Designing a nanobody against a putative regulator protein

The target is a putative regulator protein, or possibly one domain of it: MYQSELLDAYKKAKNYVQDKQIAHDLNVNASRISEMRKGRRYISDSEAVFLAENSGIDPEIALLGCHADRNENPHIKGMWENIAKKV

The starting nanobody, numbered sequentially along its chain, is: DVQLVESGGGSVQAGGSLRLSCAASGKTFDILIMGWFRQAPGKEREGVAAGITRGDSTYYADSVKGRFTVSLDNAENTVYLQMNSLKPEDTALYYCAALKRRRSGGRLVGFYNYWGQGTQVTVSS

Predicted structure:
């Protein structure tokens, strides 16, 4: 899922070691980050913009990736994922 | 605030061609992506082809590469799908879709997703 990659990029940009440090910055429970990585919860648009801006990632790319993640249909998800890579 | 109207669907024999059009109207300024999806009876909707409005980047599903061409006319806010070498498995309801930027105070905060009503393409053997 794209959202796990976005969390990894943020963690790297902040030189964080633990996901709970991301949870602190988003003002969410640490279990919510674990659920996002497992695809059990989606990153919100506001969270995606925050993570992207603090990771040197274009918010447009991050929002497209997270939009793709929300599609349960793999053929719709695949379309959005692929076009996002071409931005 | 955006309406999508598809046209150009119809019936054709295998090996034939059709050209689909989708015109966007309303508040179309900030549309980023326009594209085509399809749904055959008893199947899930799938992405077919898409293009970025202010660039040359396109996407094609593997099943249509080399046969279908997507193009955009940014001045008319219209996306086209040229379908060549049509096969019976291309039979589906074809939907236009658009992804428009959502802004607040000039800042990108998300996207709106718009869908047309669909146009039927039927390919007989």
């Amino acid at each position: 899922m794209y959202q796990s990659e976005l969390l990894d990029a943020y963690k790297k940009a902040k030189n964080y070691v633990q996901d709970k440090q991301i949870a602190h910055d988003l003002n969410v429970n640490a279990s919510r980050i674990s659920e996002m990585r497992k695809g059990r919860r989606y990153i919100s648009d506001s969270e995606a913009v925050f993570l992207a801006e603090n990771s040197g990632i274009d918010p447009e790319i991050a929002l497209l990736g997270c939009h793709a993640d929300r599609n349960e249909n793999p053929h719709i998800k695949g379309m959005w994922e692929n076009i996002a890579k071409k931005v | 605030d955006v309406q999508l109207v598809e046209s150009g669907g119809g019936s054709v024999q295998a090996g034939g061609s059709l050209r689909l059009s989708c015109a966007a109207s309303g508040k179309t300024f900030d549309i980023l992506i326009m594209g085509w999806f399809r749904q055959a009876p008893g199947k899930e909707r799938e992405g077919v082809a898409a293009g970025i409005t202010r660039g040359d980047s396109t996407y094609y599903a593997d099943s249509v590469k080399g046969r279908f061409t997507v193009s955009l006319d940014n001045a008319e806010n219209t996306v086209y799908l040229q379908m060549n070498s049509l096969k019976p498995e291309d039979t589906a309801l074809y939907y236009c879709a658009a992804l428009k930027r959502r802004r607040s105070g000039g800042r990108l905060v998300g996207f709106y997703n718009y869908w047309g009503q669909g146009t039927q393409v039927t390919v007989s053997s």

All structures and binding effects described here are predicted by computer, and none has been measured.

What happens when the binder changes T to D at position 58, V to H at position 109 and G to D at position 110? In CDR2, the backbone of T58 forms a hydrogen bond with the target's K86, while V109 and G110 in CDR3 only graze the target's D45 and L63. The variant ranks far worse than the starting design, which remains the parent sequence. It has no reliable modelled pose, so its contacts are unknown. An acid at 110 could be unwelcome near the target's acidic D45, but any of the edits might be responsible.

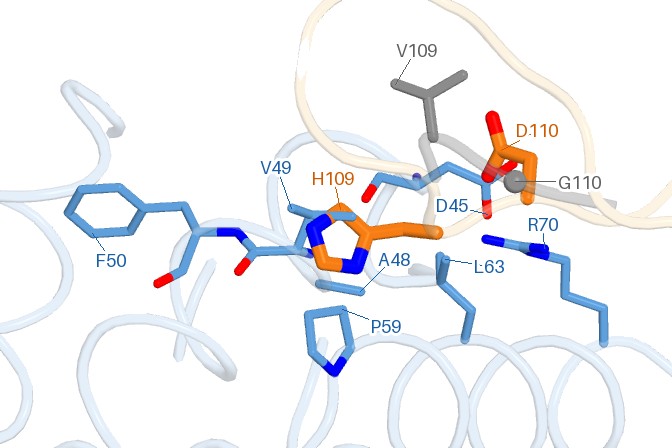
V to H at 109 and G to D at 110 are overlaid on the parent's pose near the target's D45, V49 and L63, with old side chains in gray, new ones in orange and target residues in blue. Throughout, dashed lines are the polar contacts of just the one model drawn; the text goes by what most predictions agree on, which may be fewer bonds.

How does the binder respond to L to W at position 99? This CDR3 leucine rests against the target's H67 and W80. The edit is predicted to impair binding severely and is set aside. The complex can no longer be modelled with confidence. Tryptophan is much bigger and more rigid than leucine, and a plausible explanation is that the space beside the two target rings cannot hold it.

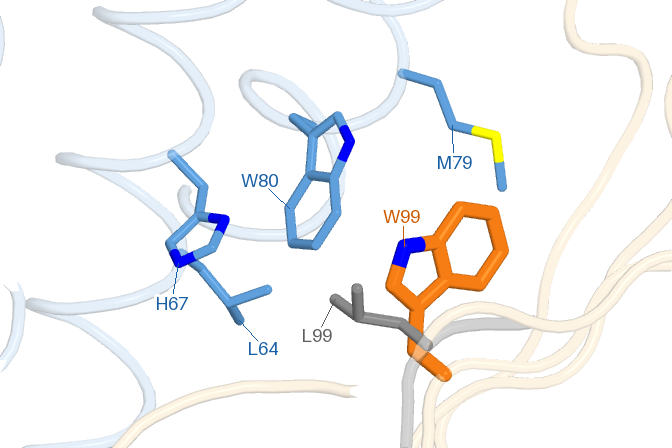
L to W at 99 is shown with the target's L64, H67, M79 and W80.

What about G to M at position 110? The binder's glycine makes only marginal contact with the target's D45 and L63. This variant ranks far lower than the parent sequence, again without a trustworthy pose. Glycine fits tight spaces and allows backbone angles that other residues resist, so the loop may need it for either reason. That would also fit the earlier variant with aspartate here.

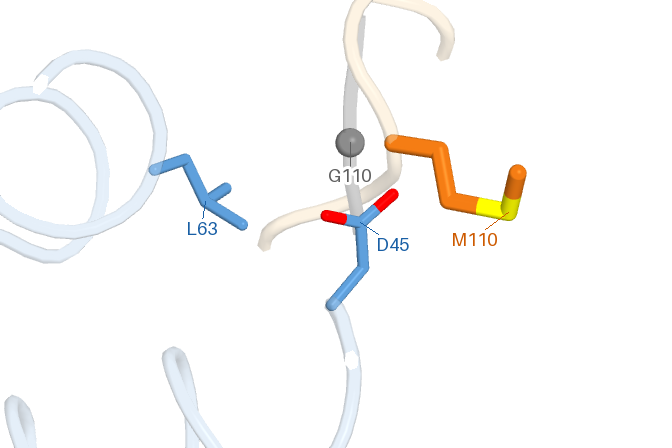
G to M at 110 is overlaid on the parent's pose beside the target's D45 and L63.

What does L to G at position 108 do? This leucine in the binder's CDR3 lies against the target's E60 and L63. The edit is expected to reduce affinity sharply, so the leucine stays. No dependable pose emerges. Glycine removes a nonpolar side chain and makes the loop more flexible, which probably costs it an anchor on the target's helix.

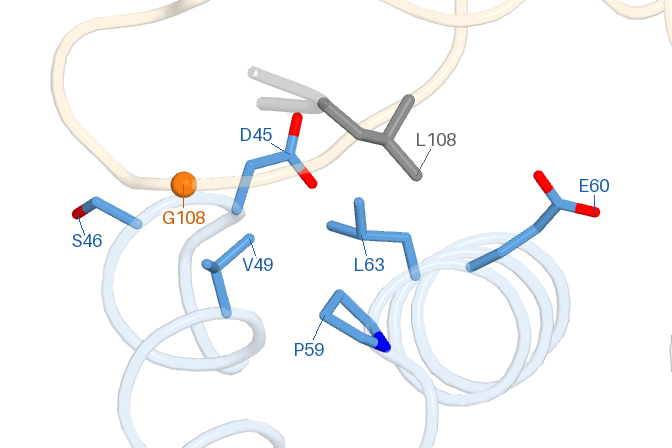
L to G at 108 is overlaid on the parent's pose near the target's P59, E60 and L63.

How does Y to D at position 112 fare? The tyrosine belongs to CDR3 and has no consistent contact with the target. The variant ranks better and becomes the parent sequence. The aspartate only brushes the target's H67, but contacts shift around it. The binder's A97 now meets the target's W80, L99 reaches L64, and F111 reaches E60. Meanwhile the binder's L32, E44 and N113 stop packing against the target's E60, N73 and H67, respectively. The benefit may come from a change in how the loop sits, since the new residue's own contact explains little.

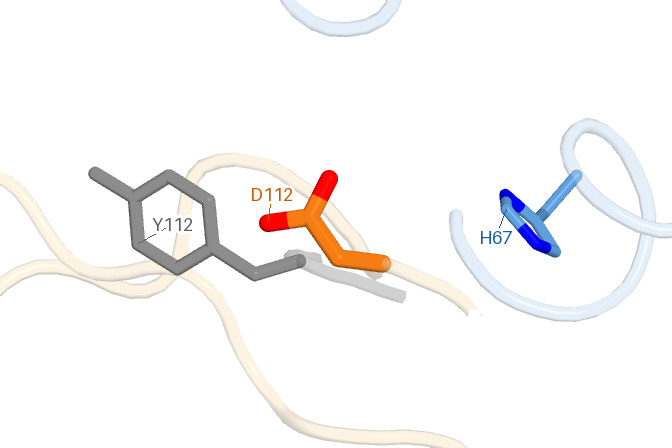
Y to D at 112 is shown with the target's H67.

What follows from N to Q at position 113? In the parent sequence, this CDR3 asparagine forms a hydrogen bond with the target's H67. The edit is predicted to improve binding greatly and is carried forward. Glutamine hydrogen-bonds to both H67 and W80 of the target and packs against both rings. It offers the same amide on a side chain one carbon longer, and that reach likely lets it bridge the pair. Elsewhere, the binder's A50 gains contact with the target's I83, and Y59 gains a hydrogen bond to N82, while L99 lets go of L64 and F111 of H67.

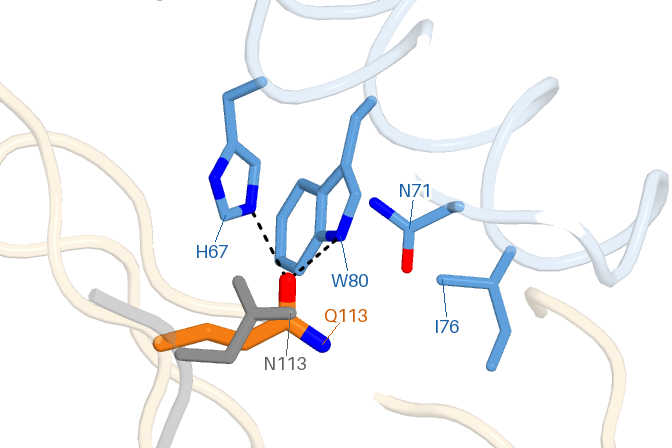
N to Q at 113 is shown with the target's H67, N71, I76 and W80.

What is the combined effect of A to V at position 50, Y to V at position 59 and F to I at position 111? In CDR2, A50 touches the target's M79 and I83, and Y59 lies against M79, N82 and I83, with a hydrogen bond to N82. In CDR3, F111 covers the target's E60, L63 and L64. The variant ranks higher, and all three edits enter the parent sequence. V50 keeps the same partners, V59 gives up the hydrogen bond but adds the target's K86, and I111 retains only L63 and L64. Among other gains, the binder's G47 forms a backbone hydrogen bond with the target's H75, and L108 reaches P59. Compact, branched side chains may fit these largely nonpolar helix faces more closely, though no single edit can be credited.

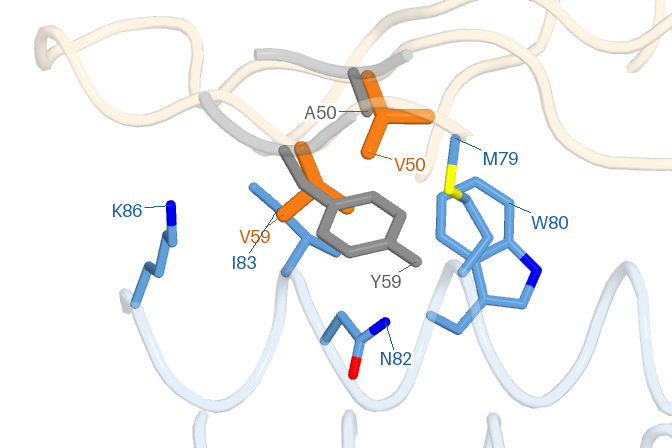
Y to V at 59 and A to V at 50 are shown with the target's M79, W80, N82, I83 and K86.

Does T to L at position 58 make a difference? The binder's threonine bonds to the target's K86 through its backbone. The variant ranks about the same, and the parent sequence keeps threonine. Leucine makes only faint contact with the target's I83 and K86, and the hydrogen bond is absent. This suggests that neither the bond nor the threonine side chain is essential.

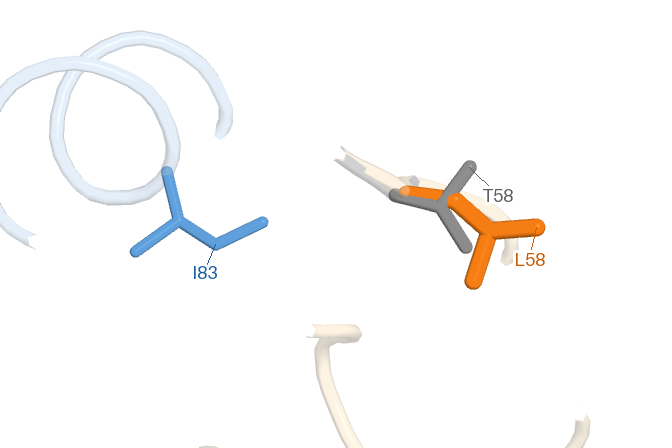
T to L at 58 is shown with the target's I83.

And V to L at position 109? The binder's valine just skims the target's D45, V49 and L63. Predicted binding is essentially unchanged, so the edit is not adopted. Leucine skims the same residues. The position seems to lie at the edge of the interface, where an extra carbon finds little to do.

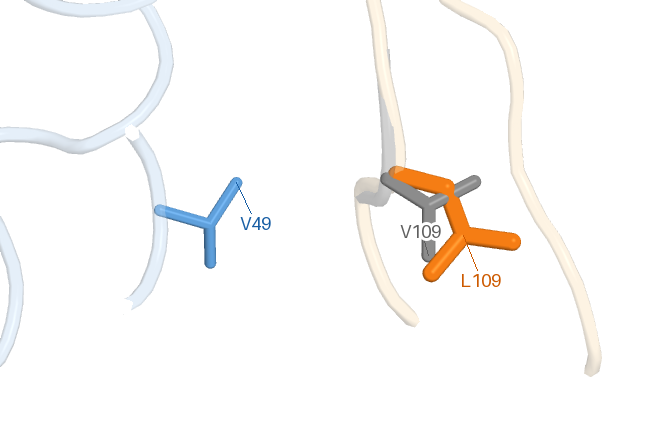
V to L at 109 is shown with the target's V49.

What comes of combining L to F at position 99, I to F at position 111 and Q to L at position 113? In the parent sequence, L99 and Q113 both press on the target's H67 and W80, with Q113 hydrogen-bonded to each, and I111 sits on L63 and L64. A large reduction in affinity is expected, and the variant is dropped. F99 adds the target's L64 and F111 adds E60, but L113 touches only W80 and cannot form the side-chain hydrogen bonds. The binder's L32 also loses the target's L64, and A97 loses W80. Crowding and lost polar bonds are both plausible causes, and this variant cannot separate them.

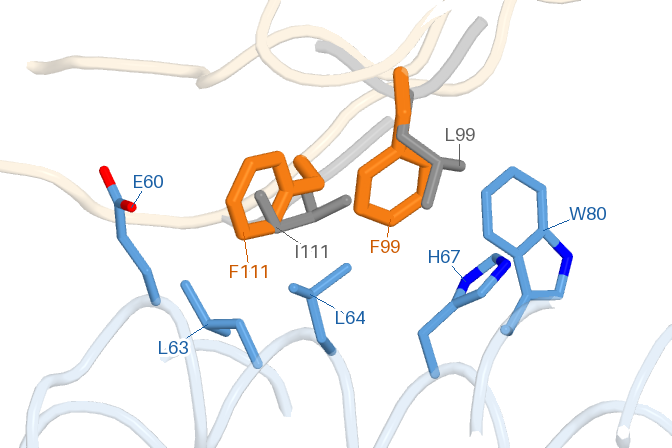
I to F at 111 and L to F at 99 are shown with the target's E60, L63, L64, H67 and W80.

How do I to V at position 52, V to L at position 109 and G to D at position 110 work together? The binder's I52, in CDR2, nestles against the target's I83, K86 and V87, whereas V109 and G110 make slight contact around D45 and L63. The variant ranks far worse, with no convincing pose, and the parent sequence stands. Leucine at 109 is tolerated alone, so suspicion falls on the other edits. Replacing G110 is the likelier cause given the earlier results there, although shortening I52 could contribute.

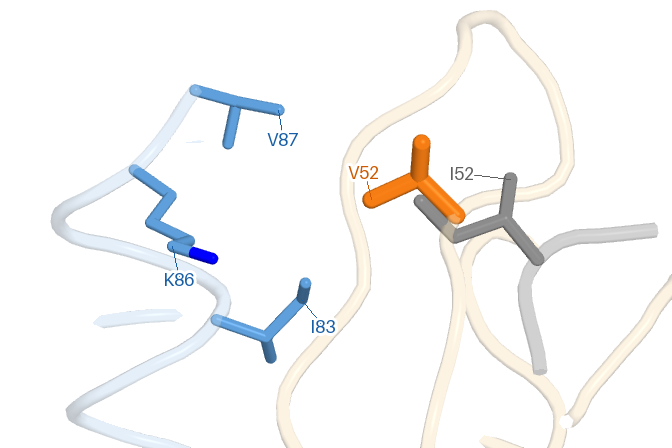
I to V at 52 is shown with the target's I83, K86 and V87.

What is the effect of I to G at position 33? This CDR1 isoleucine touches the target's L64, W80 and I83. The edit is predicted to impair binding badly and is discarded. Glycine makes no lasting contact, and the binder's I52 and A97 lose the target's K86 and W80, respectively. Isoleucine probably fills a hydrophobic hollow between two target helices, and emptying it appears to loosen the nearby packing too.

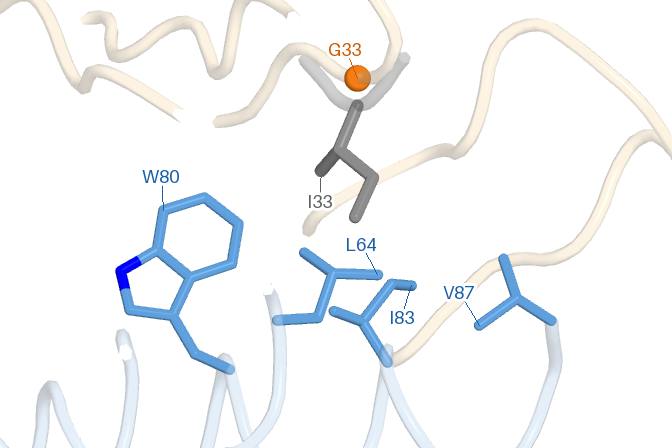
I to G at 33 is shown with the target's L64, W80, I83 and V87.

Where does V to K at position 59 lead? The binder's valine contacts the target's M79, N82, I83 and K86. This variant ranks lower, so valine stays. Lysine holds on to M79 and N82 but loses I83 and K86. Its positive charge may be repelled by the target's K86, and its flexible chain probably covers I83 less well than either valine or the original tyrosine.

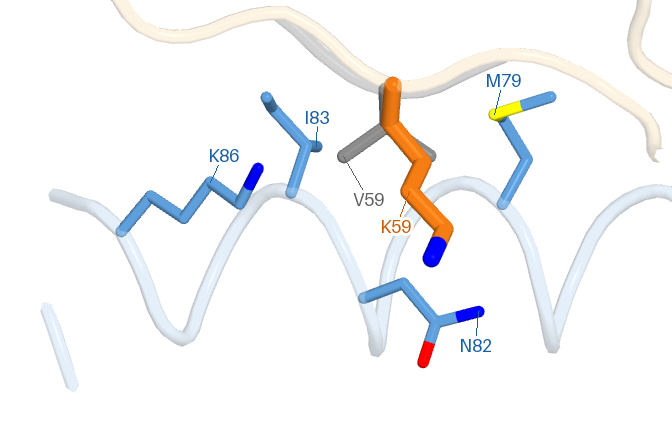
V to K at 59 is shown with the target's M79, N82, I83 and K86.

What if the binder takes L to F at position 32, S to P at position 57 and Q to I at position 113? L32 in CDR1 leans on the target's E60 and L64, S57 in CDR2 touches K86, and Q113 bridges H67 and W80. The combination ranks far below the parent sequence and is not kept. F32 retains only E60, P57 still touches K86, and I113 is left with glancing contacts and no hydrogen bonds. The binder's I111 gains the target's H67, but I33 and A97 lose W80, and I52 loses K86. Removing the glutamine bridge is a reasonable suspect, though the other edits may share the blame.

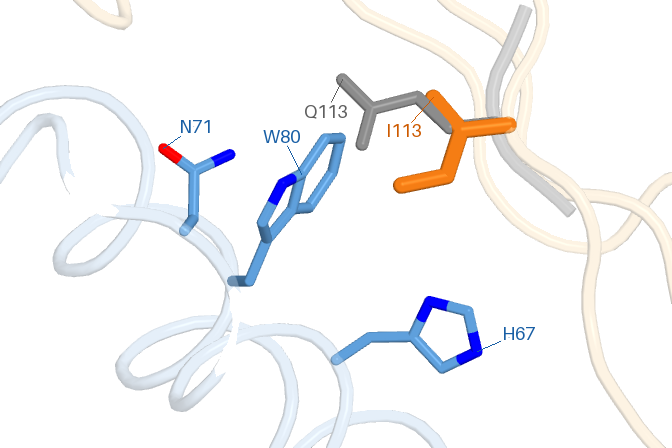
Q to I at 113 is shown with the target's H67, N71 and W80.

How does S to T at position 57 compare? The binder's serine rests against the target's K86. The variant ranks roughly level with the parent sequence, which stays as it is. Threonine keeps that contact, while the binder's I52 and T58 lose their packing and backbone bond to K86. As with leucine at 58, the contacts around this target lysine seem able to change at little cost.

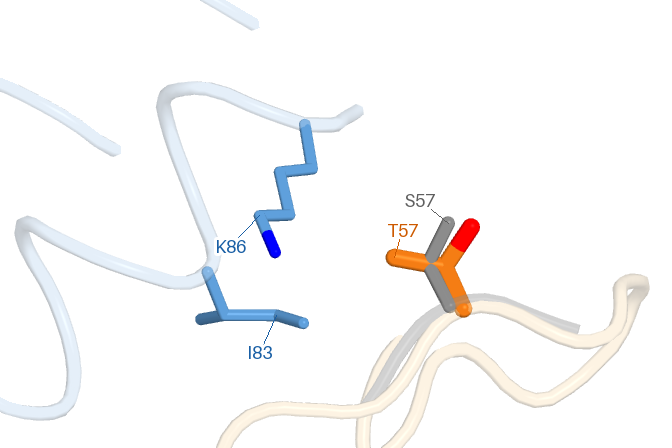
S to T at 57 is shown with the target's I83 and K86.

What does L to F at position 99 do by itself? The binder's leucine sits against the target's H67 and W80, the same rings that Q113 engages. The edit is expected to reduce affinity greatly and is left out. Phenylalanine keeps W80 but trades H67 for L64. Although the binder's L32 gains the target's V87 and I111 gains H67, Q113 loses its packing on both rings and its hydrogen bond to W80. The aromatic ring likely crowds the site and displaces the glutamine. Excess bulk would also explain the tryptophan result, and could account for the combined variant containing F99.

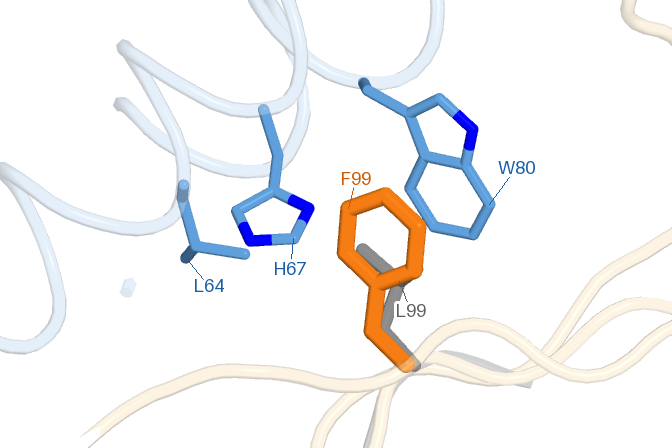
L to F at 99 is shown with the target's L64, H67 and W80.

The best design overall carries A to V at position 50, Y to V at position 59, F to I at position 111, Y to D at position 112 and N to Q at position 113. It ranks far better than the starting nanobody, and its interface is predicted with confidence.

Its sequence is: DVQLVESGGGSVQAGGSLRLSCAASGKTFDILIMGWFRQAPGKEREGVAVGITRGDSTVYADSVKGRFTVSLDNAENTVYLQMNSLKPEDTALYYCAALKRRRSGGRLVGIDQYWGQGTQVTVSS

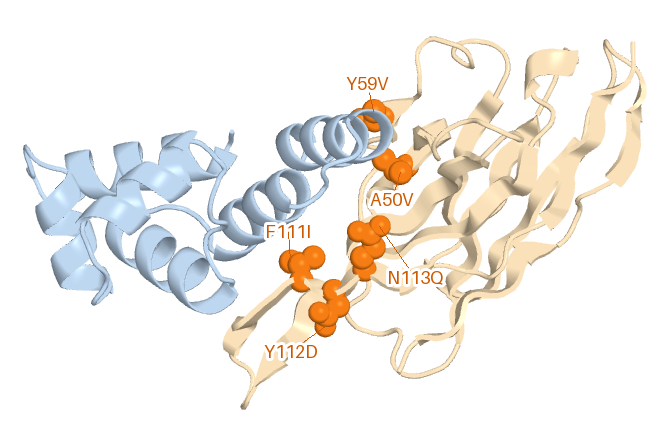
The whole final complex is shown with the target in pale blue, the binder in pale orange and the side chains that differ from the start as orange spheres.

The predictions favor a binder that covers the target's helical patch of L63, L64, M79, W80 and I83 with medium-sized aliphatic side chains. The binder's I33, L99 and L108 each matter individually, and V50, V59 and I111 are favored as a group. At the target's H67 and W80, the preference is for an amide long enough to hydrogen-bond to both, supplied by Q113. Beside it, aspartate is preferred to tyrosine at 112, and glycine is best left at 110.

The modelled interface also includes the binder's framework F37 against the target's I76, M79 and W80, and salt bridges from the binder's R101, R102 and R107 to the target's E60, D45 and E53, though no variant tests these. Binder positions 57, 58 and 109 tolerate some change without any predicted gain. The predictions argue against aromatic residues at 99, glycine at 33 or 108, lysine at 59 and, less conclusively, a nonpolar side chain at 113.